# Mutating an antibody against an acyl carrier protein

The target is an acyl carrier protein from Streptomycetaceae: MHVPPKEKLIEELREFYASELEYPVDVVTADSEFEAELGVDSLHQITLLGWALERYGFSDVIDGLRAPEYATVTAVADLVLSLAEDR

The starting antibody Fv, numbered sequentially along each chain: VH: QVQLVQSGAEVKKPGSSVKVSCKASGYTFSSHRMHWVRQAPGQGLEWIGWIFPRFGEIEYNEKFKGKATITADESTNTAYMELSSLRSEDTAVYYCARMSIKSDNSYWGQGTLVTVSS VL: DIQMTQSPSTLSASVGDRVTITCRSSQSNSLLTLNAIGEWYQQKPGKAPKLLIYKASSLGSGVPARFSGSGSGTEFTLTISSLQPDDFATYYCFQRYYRGATFGQGTKVEVK

The two are predicted to dock like this:
Amino acid sequence: MHVPPKEKLIEELREFYASELEYPVDVVTADSEFEAELGVDSLHQITLLGWALERYGFSDVIDGLRAPEYATVTAVADLVLSLAEDR
Amino acid sequence: QVQLVQSGAEVKKPGSSVKVSCKASGYTFSSHRMHWVRQAPGQGLEWIGWIFPRFGEIEYNEKFKGKATITADESTNTAYMELSSLRSEDTAVYYCARMSIKSDNSYWGQGTLVTVSS
Amino acid sequence: DIQMTQSPSTLSASVGDRVTITCRSSQSNSLLTLNAIGEWYQQKPGKAPKLLIYKASSLGSGVPARFSGSGSGTEFTLTISSLQPDDFATYYCFQRYYRGATFGQGTKVEVK
């Protein structure tokens, strides 16, 4: 399992979220807030977080993940890197 | 305002292929996924796949991989779905649909009946 | 692959009845985060489906308030609080998952 360096991971995740939300990529910046700026509610955020983790091979992620803790692409990237480090 | 207009009904022989078109208007074609869904007579809805022109992405239901080919032409705002190696069980109404996850509305073509018979 | 099972497959009801349709995903506990969002569609013979519920519980455009959706994870529910004559139709749940989607098999609501 391979997770790219943080800069590339952020770009891949920006594209992933833009595609899933049907936004232009330039609307989804690394620090765009999913709910406040992109209009993505908590349930949709949790769903997309799960899909982002599945994309990088973390399909059996532990219970207790909460959408407000991972409210930007940068936050999701940091989670993915953390999970990759623990393997 | 959003409108999806599909090509007309087709009658095909087993073993042949068919290509159904779906012309979109009233929105920026490349900015949304276009889905394909079929419904055999008296049966339920089956999701075939989608294409997202902006990102050049295509996904298929596993059941239809190798059977369906989804394409799009952005210059004409038209999506296509081609079915190969037709069999009688492919007889169905085929719909294109814009089914955005965050939208309070879905938009469907009128359906295209494909009849496969000898 | 993910399968959606609706229950019941057929439901006989009278005007004024409370109707509940349930849709269950074949994915198990791993869905506590992944398949929380479902949609519901209504279809009448000879017509394209119509969106009723999106994002699990939000009403589609022009959908009467007697329709409601709820649920998360592997189970979603559509409720019609007081069935009207216009509500005799077939109902489908639709679940989105990573790199795919699927419809339930449908629930036909018939006049009793």
């Amino acid at each position: 399992m391979h997770v790219p360096p943080k800069e590339k991971l952020i770009e891949e995740l920006r594209e992933f979220y833009a595609s899933e939300l049907e936004y232009p990529v330039d609307v989804v910046t690394a620090d765009s807030e999913f709910e406040a700026e992109l209009g993505v509610d908590s349930l949709h955020q949790i769903t997309l977080l799960g899909w982002a983790l599945e994309r990088y091979g973390f399909s059996d992620v532990i219970d207790g993940l909460r959408a407000p803790e991972y409210a930007t692409v940068t936050a999701v990237a940091d989670l993915v890197l953390s999970l990759a480090e623990d393997r | 305002q959003v409108q999806l207009v599909q090509s007309g009904a087709e009658v095909k022989k087993p073993g042949s292929s068919v290509k159904v078109s779906c012309k979109a208007s009233g929105y920026t074609f490349s900015s949304h996924r276009m889905h394909w869904v079929r419904q055999a007579p008296g049966q339920g809805l089956e999701w075939i796949g989608w294409i997202f022109p902006r990102f050049g992405e295509i996904e298929y239901n596993e059941k239809f991989k190798g059977k369906a080919t989804i394409t799009a032409d952005e210059s004409t705002n038209t999506a296509y779905m081609e079915l190969s190696s037709l069999r009688s069980e492919d007889t169905a109404v085929y719909y294109c649909a814009r089914m955005s996850i965050k939208s309070d509305n879905s938009y469907w073509g009128q359906g295209t009946l494909v009849t496969v018979s000898s | 692959d993910i399968q959606m099972t609706q229950s019941p497959s057929t439901l006989s009801a009278s005007v004024g009845d409370r109707v509940t349709i349930t849709c269950r995903s074949s994915q198990s506990n791993s869905l506590l985060t992944l398949n929380a969002i479902g949609e519901w569609y209504q279809q009448k013979p000879g017509k394209a489906p119509k969106l009723l519920i999106y994002k699990a519980s939000s009403l589609g455009s022009g959908v009467p308030a007697r329709f409601s959706g709820s649920g998360s994870g592997t189970e979603f529910t559509l409720t019609i609080s007081s069935l009207q004559p216009d509500d005799f139709a077939t109902y489908y749940c639709f679940q989105r998952y990573y790199r795919g989607a699927t419809f339930g098999q449908g629930t036909k609501v018939e006049v009793k």

All structures and binding changes here are predictions, not measurements.

## 1. Heavy Arg54Thr + light Leu32Ile + light Tyr97His + light Tyr98Thr

Heavy Arg54 rests on target Pro24, and light Tyr98, in CDR-L3, lies against target Phe16, Trp51, Glu54 and Arg55. Light Tyr97 grazes target Trp51, while light Leu32 has no lasting contact.

With these mutations applied, binding is presumably much reduced. Light Ile32 finds target Ile46, Thr47, Gly50 and Ile62, but heavy Thr54 loses contact and light Thr98 keeps only target Trp51. Threonine is probably too short to replace either side chain. The starting design remains the incumbent, the best so far.

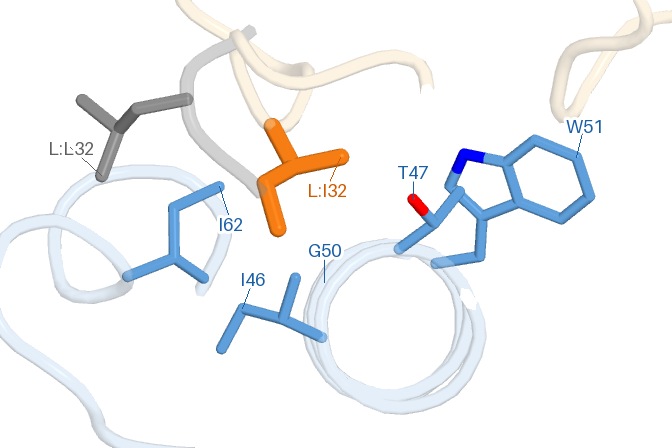
Light Leu32Ile by target Ile46, Thr47, Gly50 and Ile62, with the old side chain gray, the new one orange and target residues blue. Dashes in these pictures mark polar contacts in a single prediction; only those that persist from model to model count as bonds in the text.

## 2. Heavy Phe52Tyr + heavy Phe55Tyr + heavy Glu57Tyr + light Tyr98Asp

In CDR-H2, heavy Phe52 covers target Ser19 and Glu22, heavy Phe55 covers target Ala18, Ser19 and Val25, and heavy Glu57 hydrogen-bonds to target Ser19. Light Tyr98 is the ring against target Trp51.

This mutant's predicted grip is far looser than before, and it cannot be placed reliably on the target. Trading light Tyr98 for a negative charge near target Glu54 is one plausible cause.

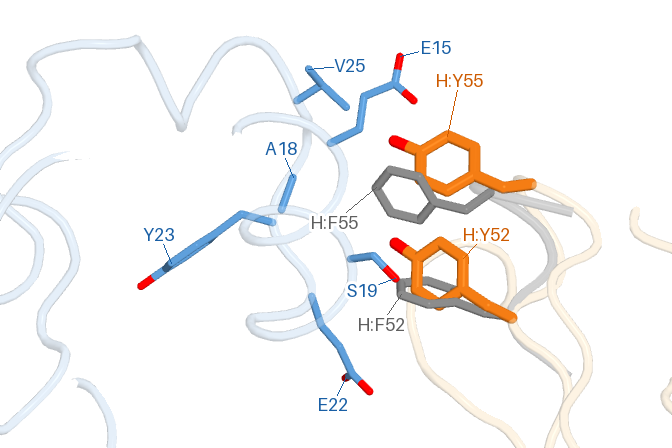
Heavy Phe55Tyr and Phe52Tyr, overlaid on the incumbent's pose near target Ala18, Ser19, Glu22 and Val25.

## 3. Heavy Arg33Leu + light Leu32Val + light Leu34Met + light Tyr97Phe

Heavy Arg33, in CDR-H1, hydrogen-bonds to target Ser19 and forms salt bridges with target Glu20 and Glu22. The three light residues touch the target faintly at most.

In the model, this set hurts binding badly, and no dependable pose emerges. Leucine offers neither charge nor side-chain hydrogen bonds to an acidic patch, making heavy Arg33Leu the main suspect.

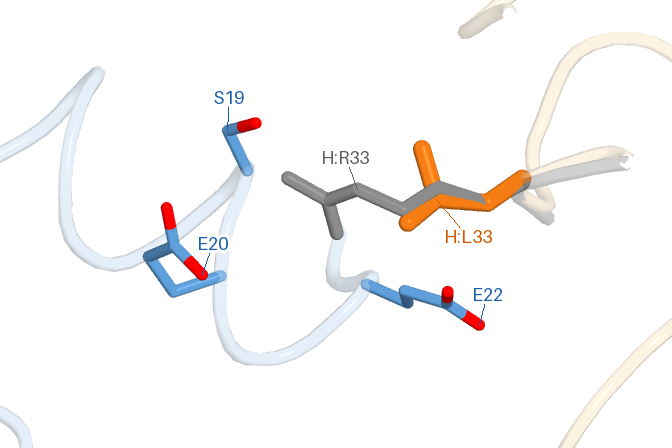
Heavy Arg33Leu, overlaid on the incumbent's pose beside target Ser19, Glu20 and Glu22.

## 4. Heavy Ser103Asp + light Asn29Lys

Neither heavy Ser103, in CDR-H3, nor light Asn29, in CDR-L1, holds a contact with the target.

Given this pair, the model expects improved binding, and the mutant becomes the incumbent. Light Lys29 forms a salt bridge with target Glu54, a likely source of the gain, while heavy Asp103 stays out of contact. Heavy Arg33 gives up its bridge to target Glu22 but now nestles against both target Glu20 and Glu22.

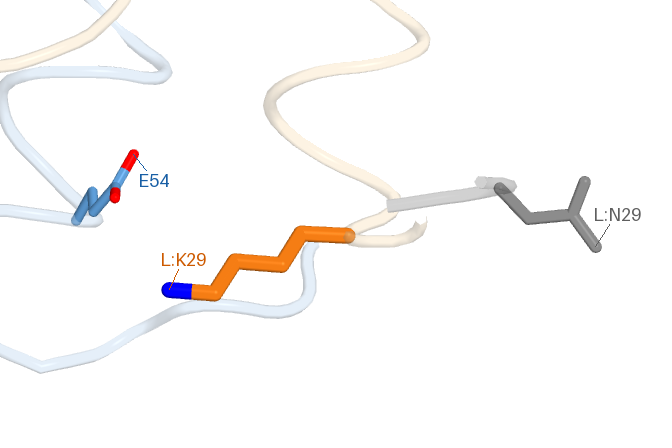
Light Asn29Lys beside target Glu54.

## 5. Heavy Phe55Gln + light Ile37Trp

Heavy Phe55 covers target Ala18, Ser19 and Val25. Light Ile37 sits against target His44, Thr47 and Trp51.

If both mutations are made, binding is likely to be far poorer. Light Trp37 adds target Leu48, but heavy Gln55 only skims its patch, and heavy Ile101 leaves target His44. Polar glutamine may suit those small, mostly nonpolar residues poorly, or tryptophan may displace its neighbors.

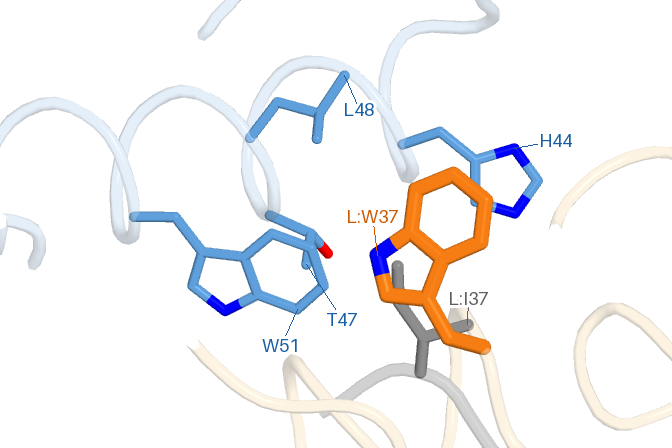
Light Ile37Trp among target His44, Thr47, Leu48 and Trp51.

## 6. Heavy Ser31Tyr + heavy Arg33Asn + heavy Ile101Leu + light Ser30Asp

Heavy Arg33 engages target Ser19, Glu20 and Glu22, and heavy Ile101 leans on target His44. Both serines merely brush the target.

With these applied, binding is presumably greatly reduced, and the pose is uncertain. Asparagine can hydrogen-bond, but lacks the reach and charge that heavy Arg33 seems to supply.

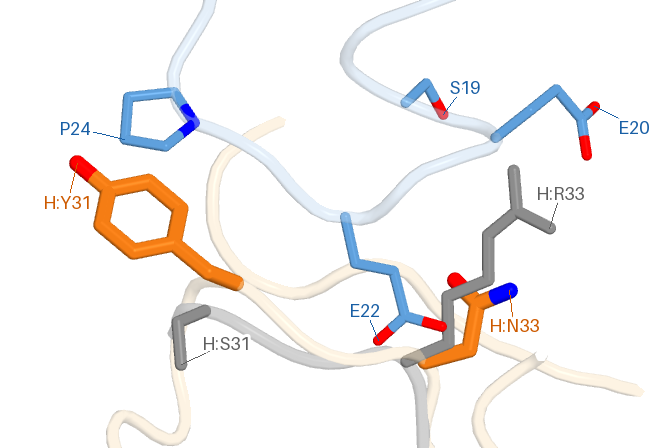
Heavy Arg33Asn and Ser31Tyr, overlaid on the incumbent's pose near target Ser19, Glu20, Glu22 and Pro24.

## 7. Heavy Phe52Tyr + heavy Asp103Leu + light Asn35Ser + light Gly38Tyr

Only heavy Phe52 has steady contacts here, with target Ser19 and Glu22.

The modelled grip is much looser than the incumbent's. Heavy Tyr52 gains a hydrogen bond to the backbone of target Tyr23 but leaves target Glu22, and light Ser35 grazes target Thr47. Light Tyr38 touches no target residue, yet its bulk may disturb the loop, since neighboring light Ile37 loses target Trp51.

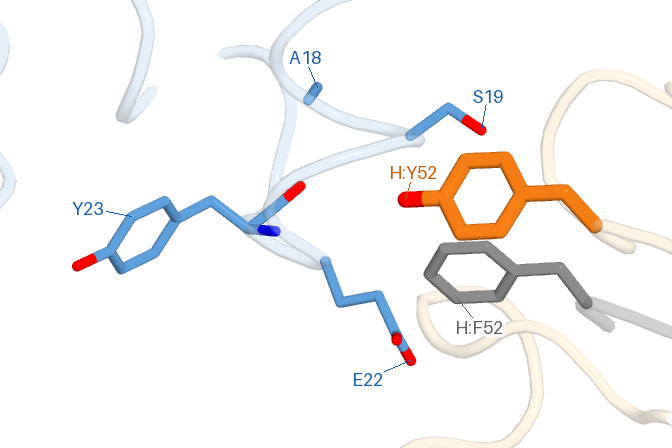
Heavy Phe52Tyr near target Ser19, Glu22 and Tyr23.

## 8. Heavy Phe55Leu + light Leu31Asn + light Leu32Arg + light Asn35Asp

Heavy Phe55 lies over target Ala18, Ser19 and Val25, and light Leu31 meets target Ser59. The other two make no regular contact.

This combination hurts predicted binding. Heavy Leu55 shifts to target Glu15, light Asn31 just reaches target Ile62, and neither new charge finds a partner. Leucine apparently cannot cover the same surface as a flat ring.

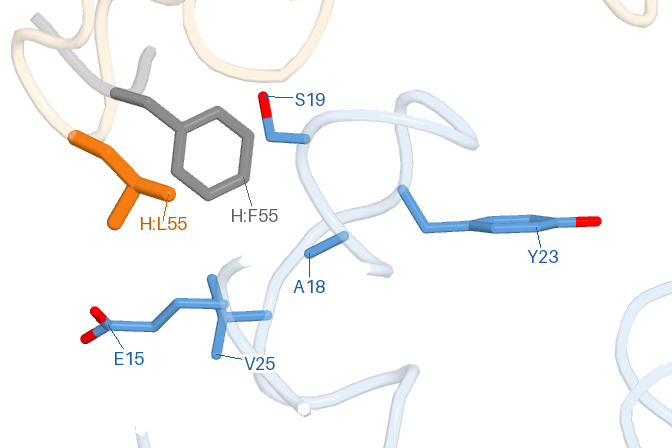
Heavy Phe55Leu near target Glu15, Ala18, Ser19 and Val25.

## 9. Heavy Phe52Gly + light Leu34Lys + light Asn35Leu

Heavy Phe52 rests on target Ser19 and Glu22, while both light residues stand clear.

Given these mutations, the model expects sharply diminished binding. Light Leu35 settles against target Thr47, Gly50 and Ile62, and light Lys34 grazes target Asp63. Heavy Gly52 loses contact, however, and heavy Arg33, Arg54 and Phe55 each shed an interaction, suggesting that the missing ring also supported its neighbors.

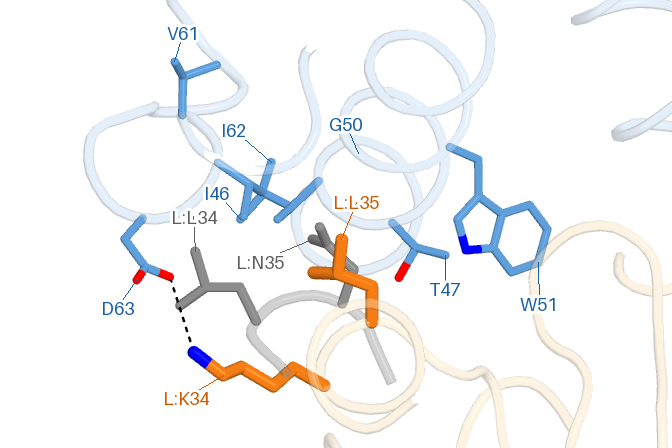
Light Asn35Leu and Leu34Lys near target Thr47, Gly50, Ile62 and Asp63.

## 10. Heavy His32Tyr + light Asn35Leu + light Gly100Arg

Heavy His32 brushes target Glu22. Neither light residue has a stable contact.

If these are made, binding is likely to be comparable, so the incumbent stays. Light Leu35 meets target Ile46 and Thr47, heavy Tyr32 still only brushes target Glu22, and light Arg100 finds no partner. Heavy Arg33 loses some contacts, perhaps cancelling any gain.

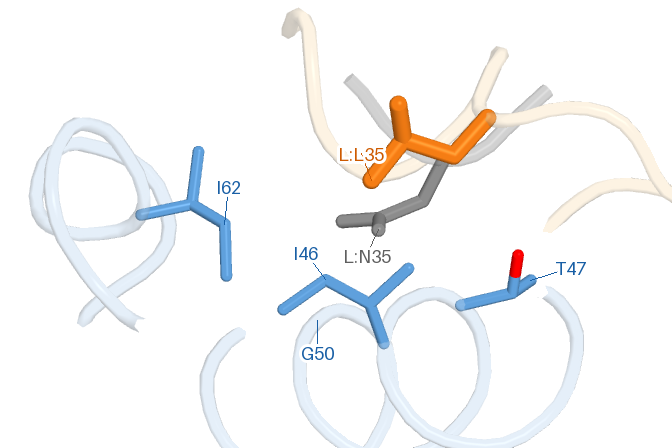
Light Asn35Leu beside target Ile46 and Thr47.

## 11. Heavy Ser31His + heavy Arg33Lys + heavy Lys102Val

Heavy Ser31 skims target Glu22, heavy Arg33 grips target Ser19, Glu20 and Glu22, and heavy Lys102 lies along target Leu21, Glu22 and Tyr23.

With this trio applied, binding is presumably much reduced. Heavy Lys33 keeps only the salt bridge to target Glu20, and heavy Val102 hardly reaches the target. Charge alone seems insufficient at heavy 33, where arginine's broad tip can donate hydrogen bonds in several directions.

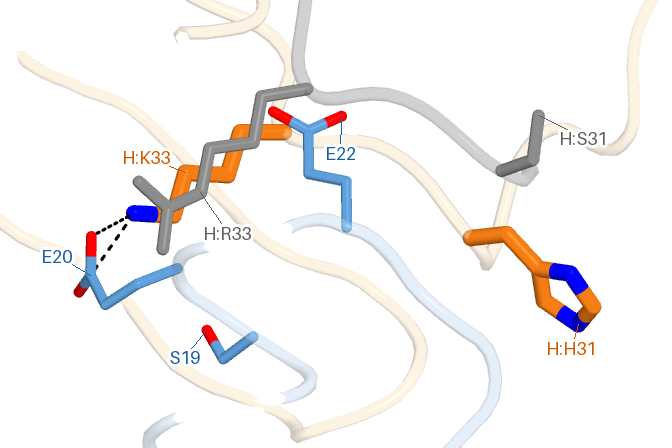
Heavy Arg33Lys and Ser31His near target Ser19, Glu20 and Glu22.

## 12. Heavy Phe55Leu + heavy Lys102His

Heavy Phe55 covers target Ala18, Ser19 and Val25, while heavy Lys102 runs along target Leu21 through Tyr23.

The predicted grip is far looser than before. Heavy Leu55 touches target Glu15 and Ser19 but misses Ala18 and Val25, and heavy His102 drops target Glu22. Heavy Phe55Leu also appears in mutant 8, which casts suspicion on it without isolating it.

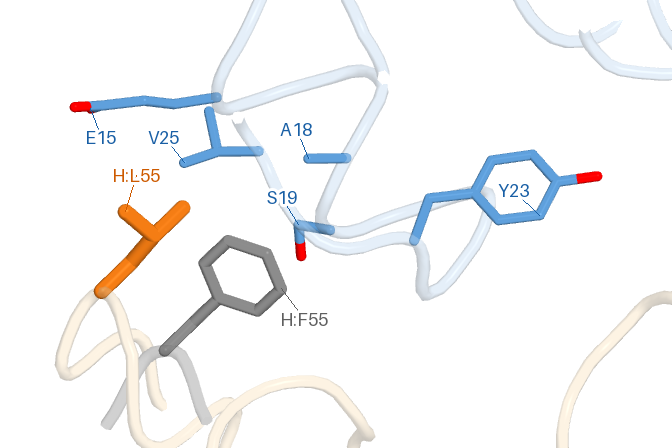
Heavy Phe55Leu beside target Glu15, Ala18, Ser19 and Val25.

## 13. Heavy Arg33Pro + heavy Ile101Val + light Ser30Ala + light Tyr98Asn

Heavy Arg33 holds target Ser19, Glu20 and Glu22, heavy Ile101 meets target His44, and light Tyr98 spans target Phe16, Trp51, Glu54 and Arg55. Light Ser30 is peripheral.

These mutations severely hurt computed binding, leaving no trustworthy pose. Proline has neither arginine's charge nor a backbone hydrogen to donate, and asparagine is much smaller than tyrosine, so both chains probably lose an anchor.

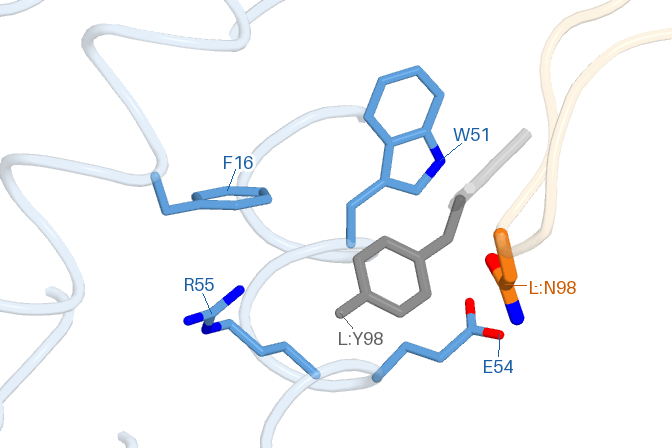
Light Tyr98Asn, overlaid on the incumbent's pose near target Phe16, Trp51, Glu54 and Arg55.

## 14. Heavy Ser100Thr + heavy Asn105Glu + light Asn35Ser + light Ala56Thr

Heavy Ser100 hydrogen-bonds to target Glu22. The other three have no persistent contact.

Given this set, the model expects improved binding, making it the new incumbent. Heavy Thr100 keeps the hydrogen bond and also presses against target Glu22, plausibly through its extra methyl group. Light Thr56 reaches target Leu43, light Ser35 grazes target Thr47, and heavy Glu105 stays clear. Heavy Ile101 picks up target Trp51 as light Ile37 releases it. No single mutation can claim the gain.

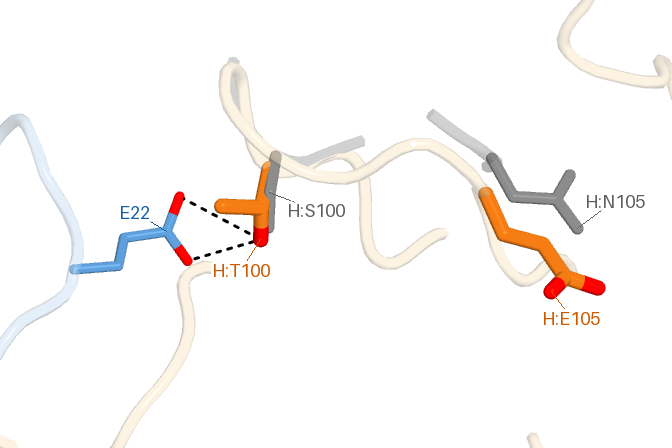
Heavy Ser100Thr and Asn105Glu, shown with target Glu22.

## 15. Heavy Arg33Thr + heavy Phe52Arg + heavy Phe55Thr + light Tyr98Leu

The three heavy residues surround target Ser19, and light Tyr98 spans target Phe16, Trp51, Glu54 and Arg55.

If all four are changed, binding is likely to be far poorer. Heavy Arg52 takes over the salt bridge to target Glu20, but heavy Thr33 scarcely touches, heavy Thr55 meets only target Glu15, and light Leu98 misses target Phe16. New salt bridges, including heavy Arg54 to target Glu15, apparently cannot replace the original fit.

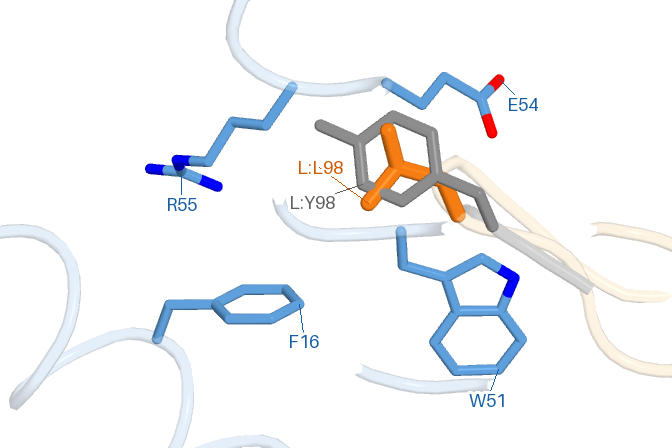
Light Tyr98Leu near target Phe16, Trp51, Glu54 and Arg55.

## 16. Heavy Phe29Val + heavy Lys102Ser + light Gly100Arg

Heavy Lys102 now rests only on target Tyr23. The other two positions are out of contact.

With these applied, binding is presumably enhanced, and the mutant becomes the incumbent. Heavy Ser102 just brushes target His44, while heavy Val29 and light Arg100 remain clear, so their own contacts explain little. The benefit may be indirect: heavy His32 closes on target Glu22, and light Ser35 settles against target Ile46 and Thr47, hydrogen-bonding to the latter through a backbone group.

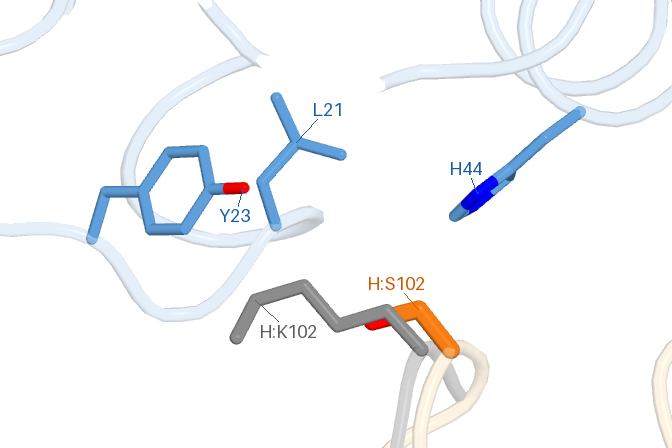
Heavy Lys102Ser near target Leu21, Tyr23 and His44.

## 17. Heavy Ser31Thr + light Ser35Val

Heavy Ser31 skims target Glu22. Light Ser35 sits against target Ile46 and Thr47, with a backbone hydrogen bond to Thr47.

The modelled grip is about as tight as before, and the incumbent stays. Heavy Thr31 behaves like the serine, while light Val35 touches only lightly and loses the hydrogen bond. Together with mutant 10, this suggests that light 35 is forgiving.

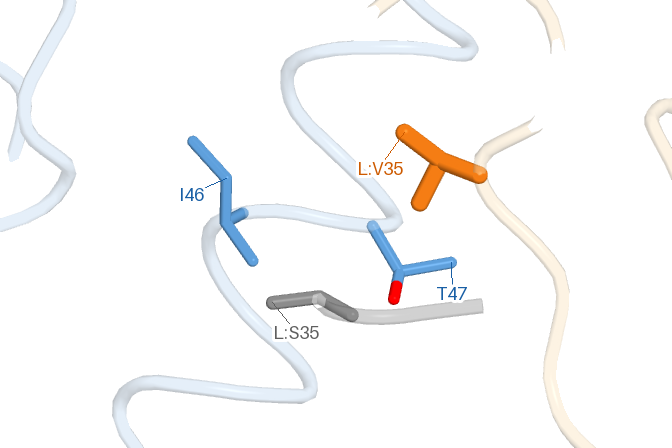
Light Ser35Val beside target Ile46 and Thr47.

## 18. Heavy Phe52Trp + heavy Ser102Arg

Heavy Phe52 covers target Ser19 and Glu22, and heavy Ser102 faintly contacts target His44.

This pair greatly hurts predicted binding, and the complex has no convincing pose. Both side chains grow, so crowding is a reasonable guess, though either could be responsible.

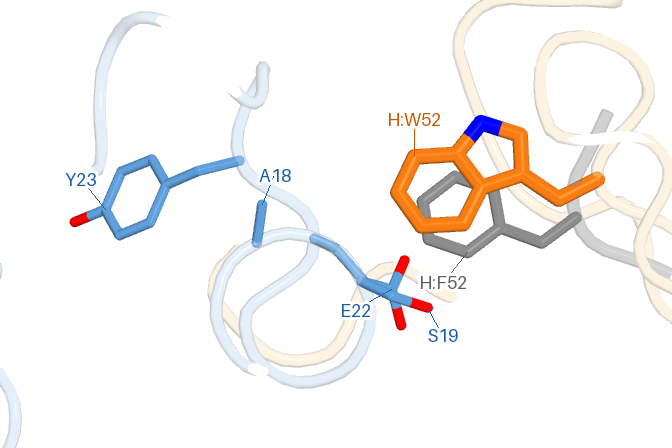
Heavy Phe52Trp, overlaid on the incumbent's pose near target Ser19, Glu22 and Tyr23.

## What this target wants

The best design is mutant 16, which also carries the mutations of mutants 4 and 14. It is predicted to bind far better than the start, with a confidently modelled interface.

Its sequence: VH: QVQLVQSGAEVKKPGSSVKVSCKASGYTVSSHRMHWVRQAPGQGLEWIGWIFPRFGEIEYNEKFKGKATITADESTNTAYMELSSLRSEDTAVYYCARMTISDDESYWGQGTLVTVSS VL: DIQMTQSPSTLSASVGDRVTITCRSSQSKSLLTLSAIGEWYQQKPGKAPKLLIYKTSSLGSGVPARFSGSGSGTEFTLTISSLQPDDFATYYCFQRYYRRATFGQGTKVEVK

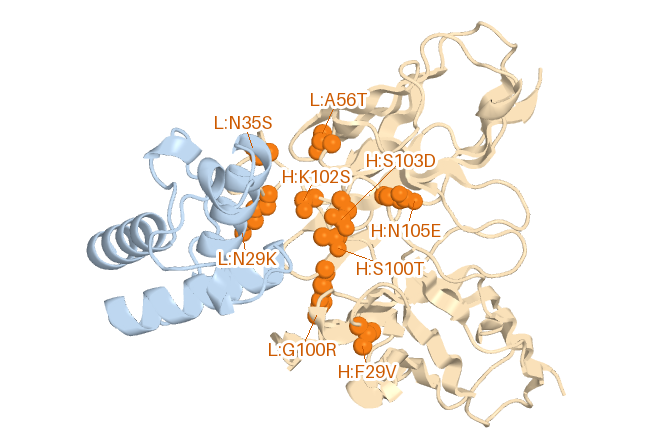
The final complex, with the target pale blue, the binder pale orange and side chains that differ from the start as orange spheres.

Around target Ser19, Glu20 and Glu22, the predictions favor arginine at heavy 33 for charge and hydrogen bonding, phenylalanines at heavy 52 and 55 for flat coverage, and a small hydroxyl side chain at heavy 100, threonine in the best design. Heavy Arg54 on target Pro24 and heavy Glu57 on target Ser19 complete this patch.

Around target Trp51, they favor a broad tyrosine ring at light 98, backed by heavy Ile101, with light Ser35 and Ile37 against target Thr47. Positive charges can pair with outlying acids, as light Lys55 does with target Asp41, although the bridge from light Lys29 is not among the final contacts.

The predictions argue against replacing heavy Arg33, Phe52, Phe55 or light Tyr98, even conservatively: every mutant that does so fares worse, though always alongside other changes. The modelled gains come from keeping those anchors and adjusting the positions around them.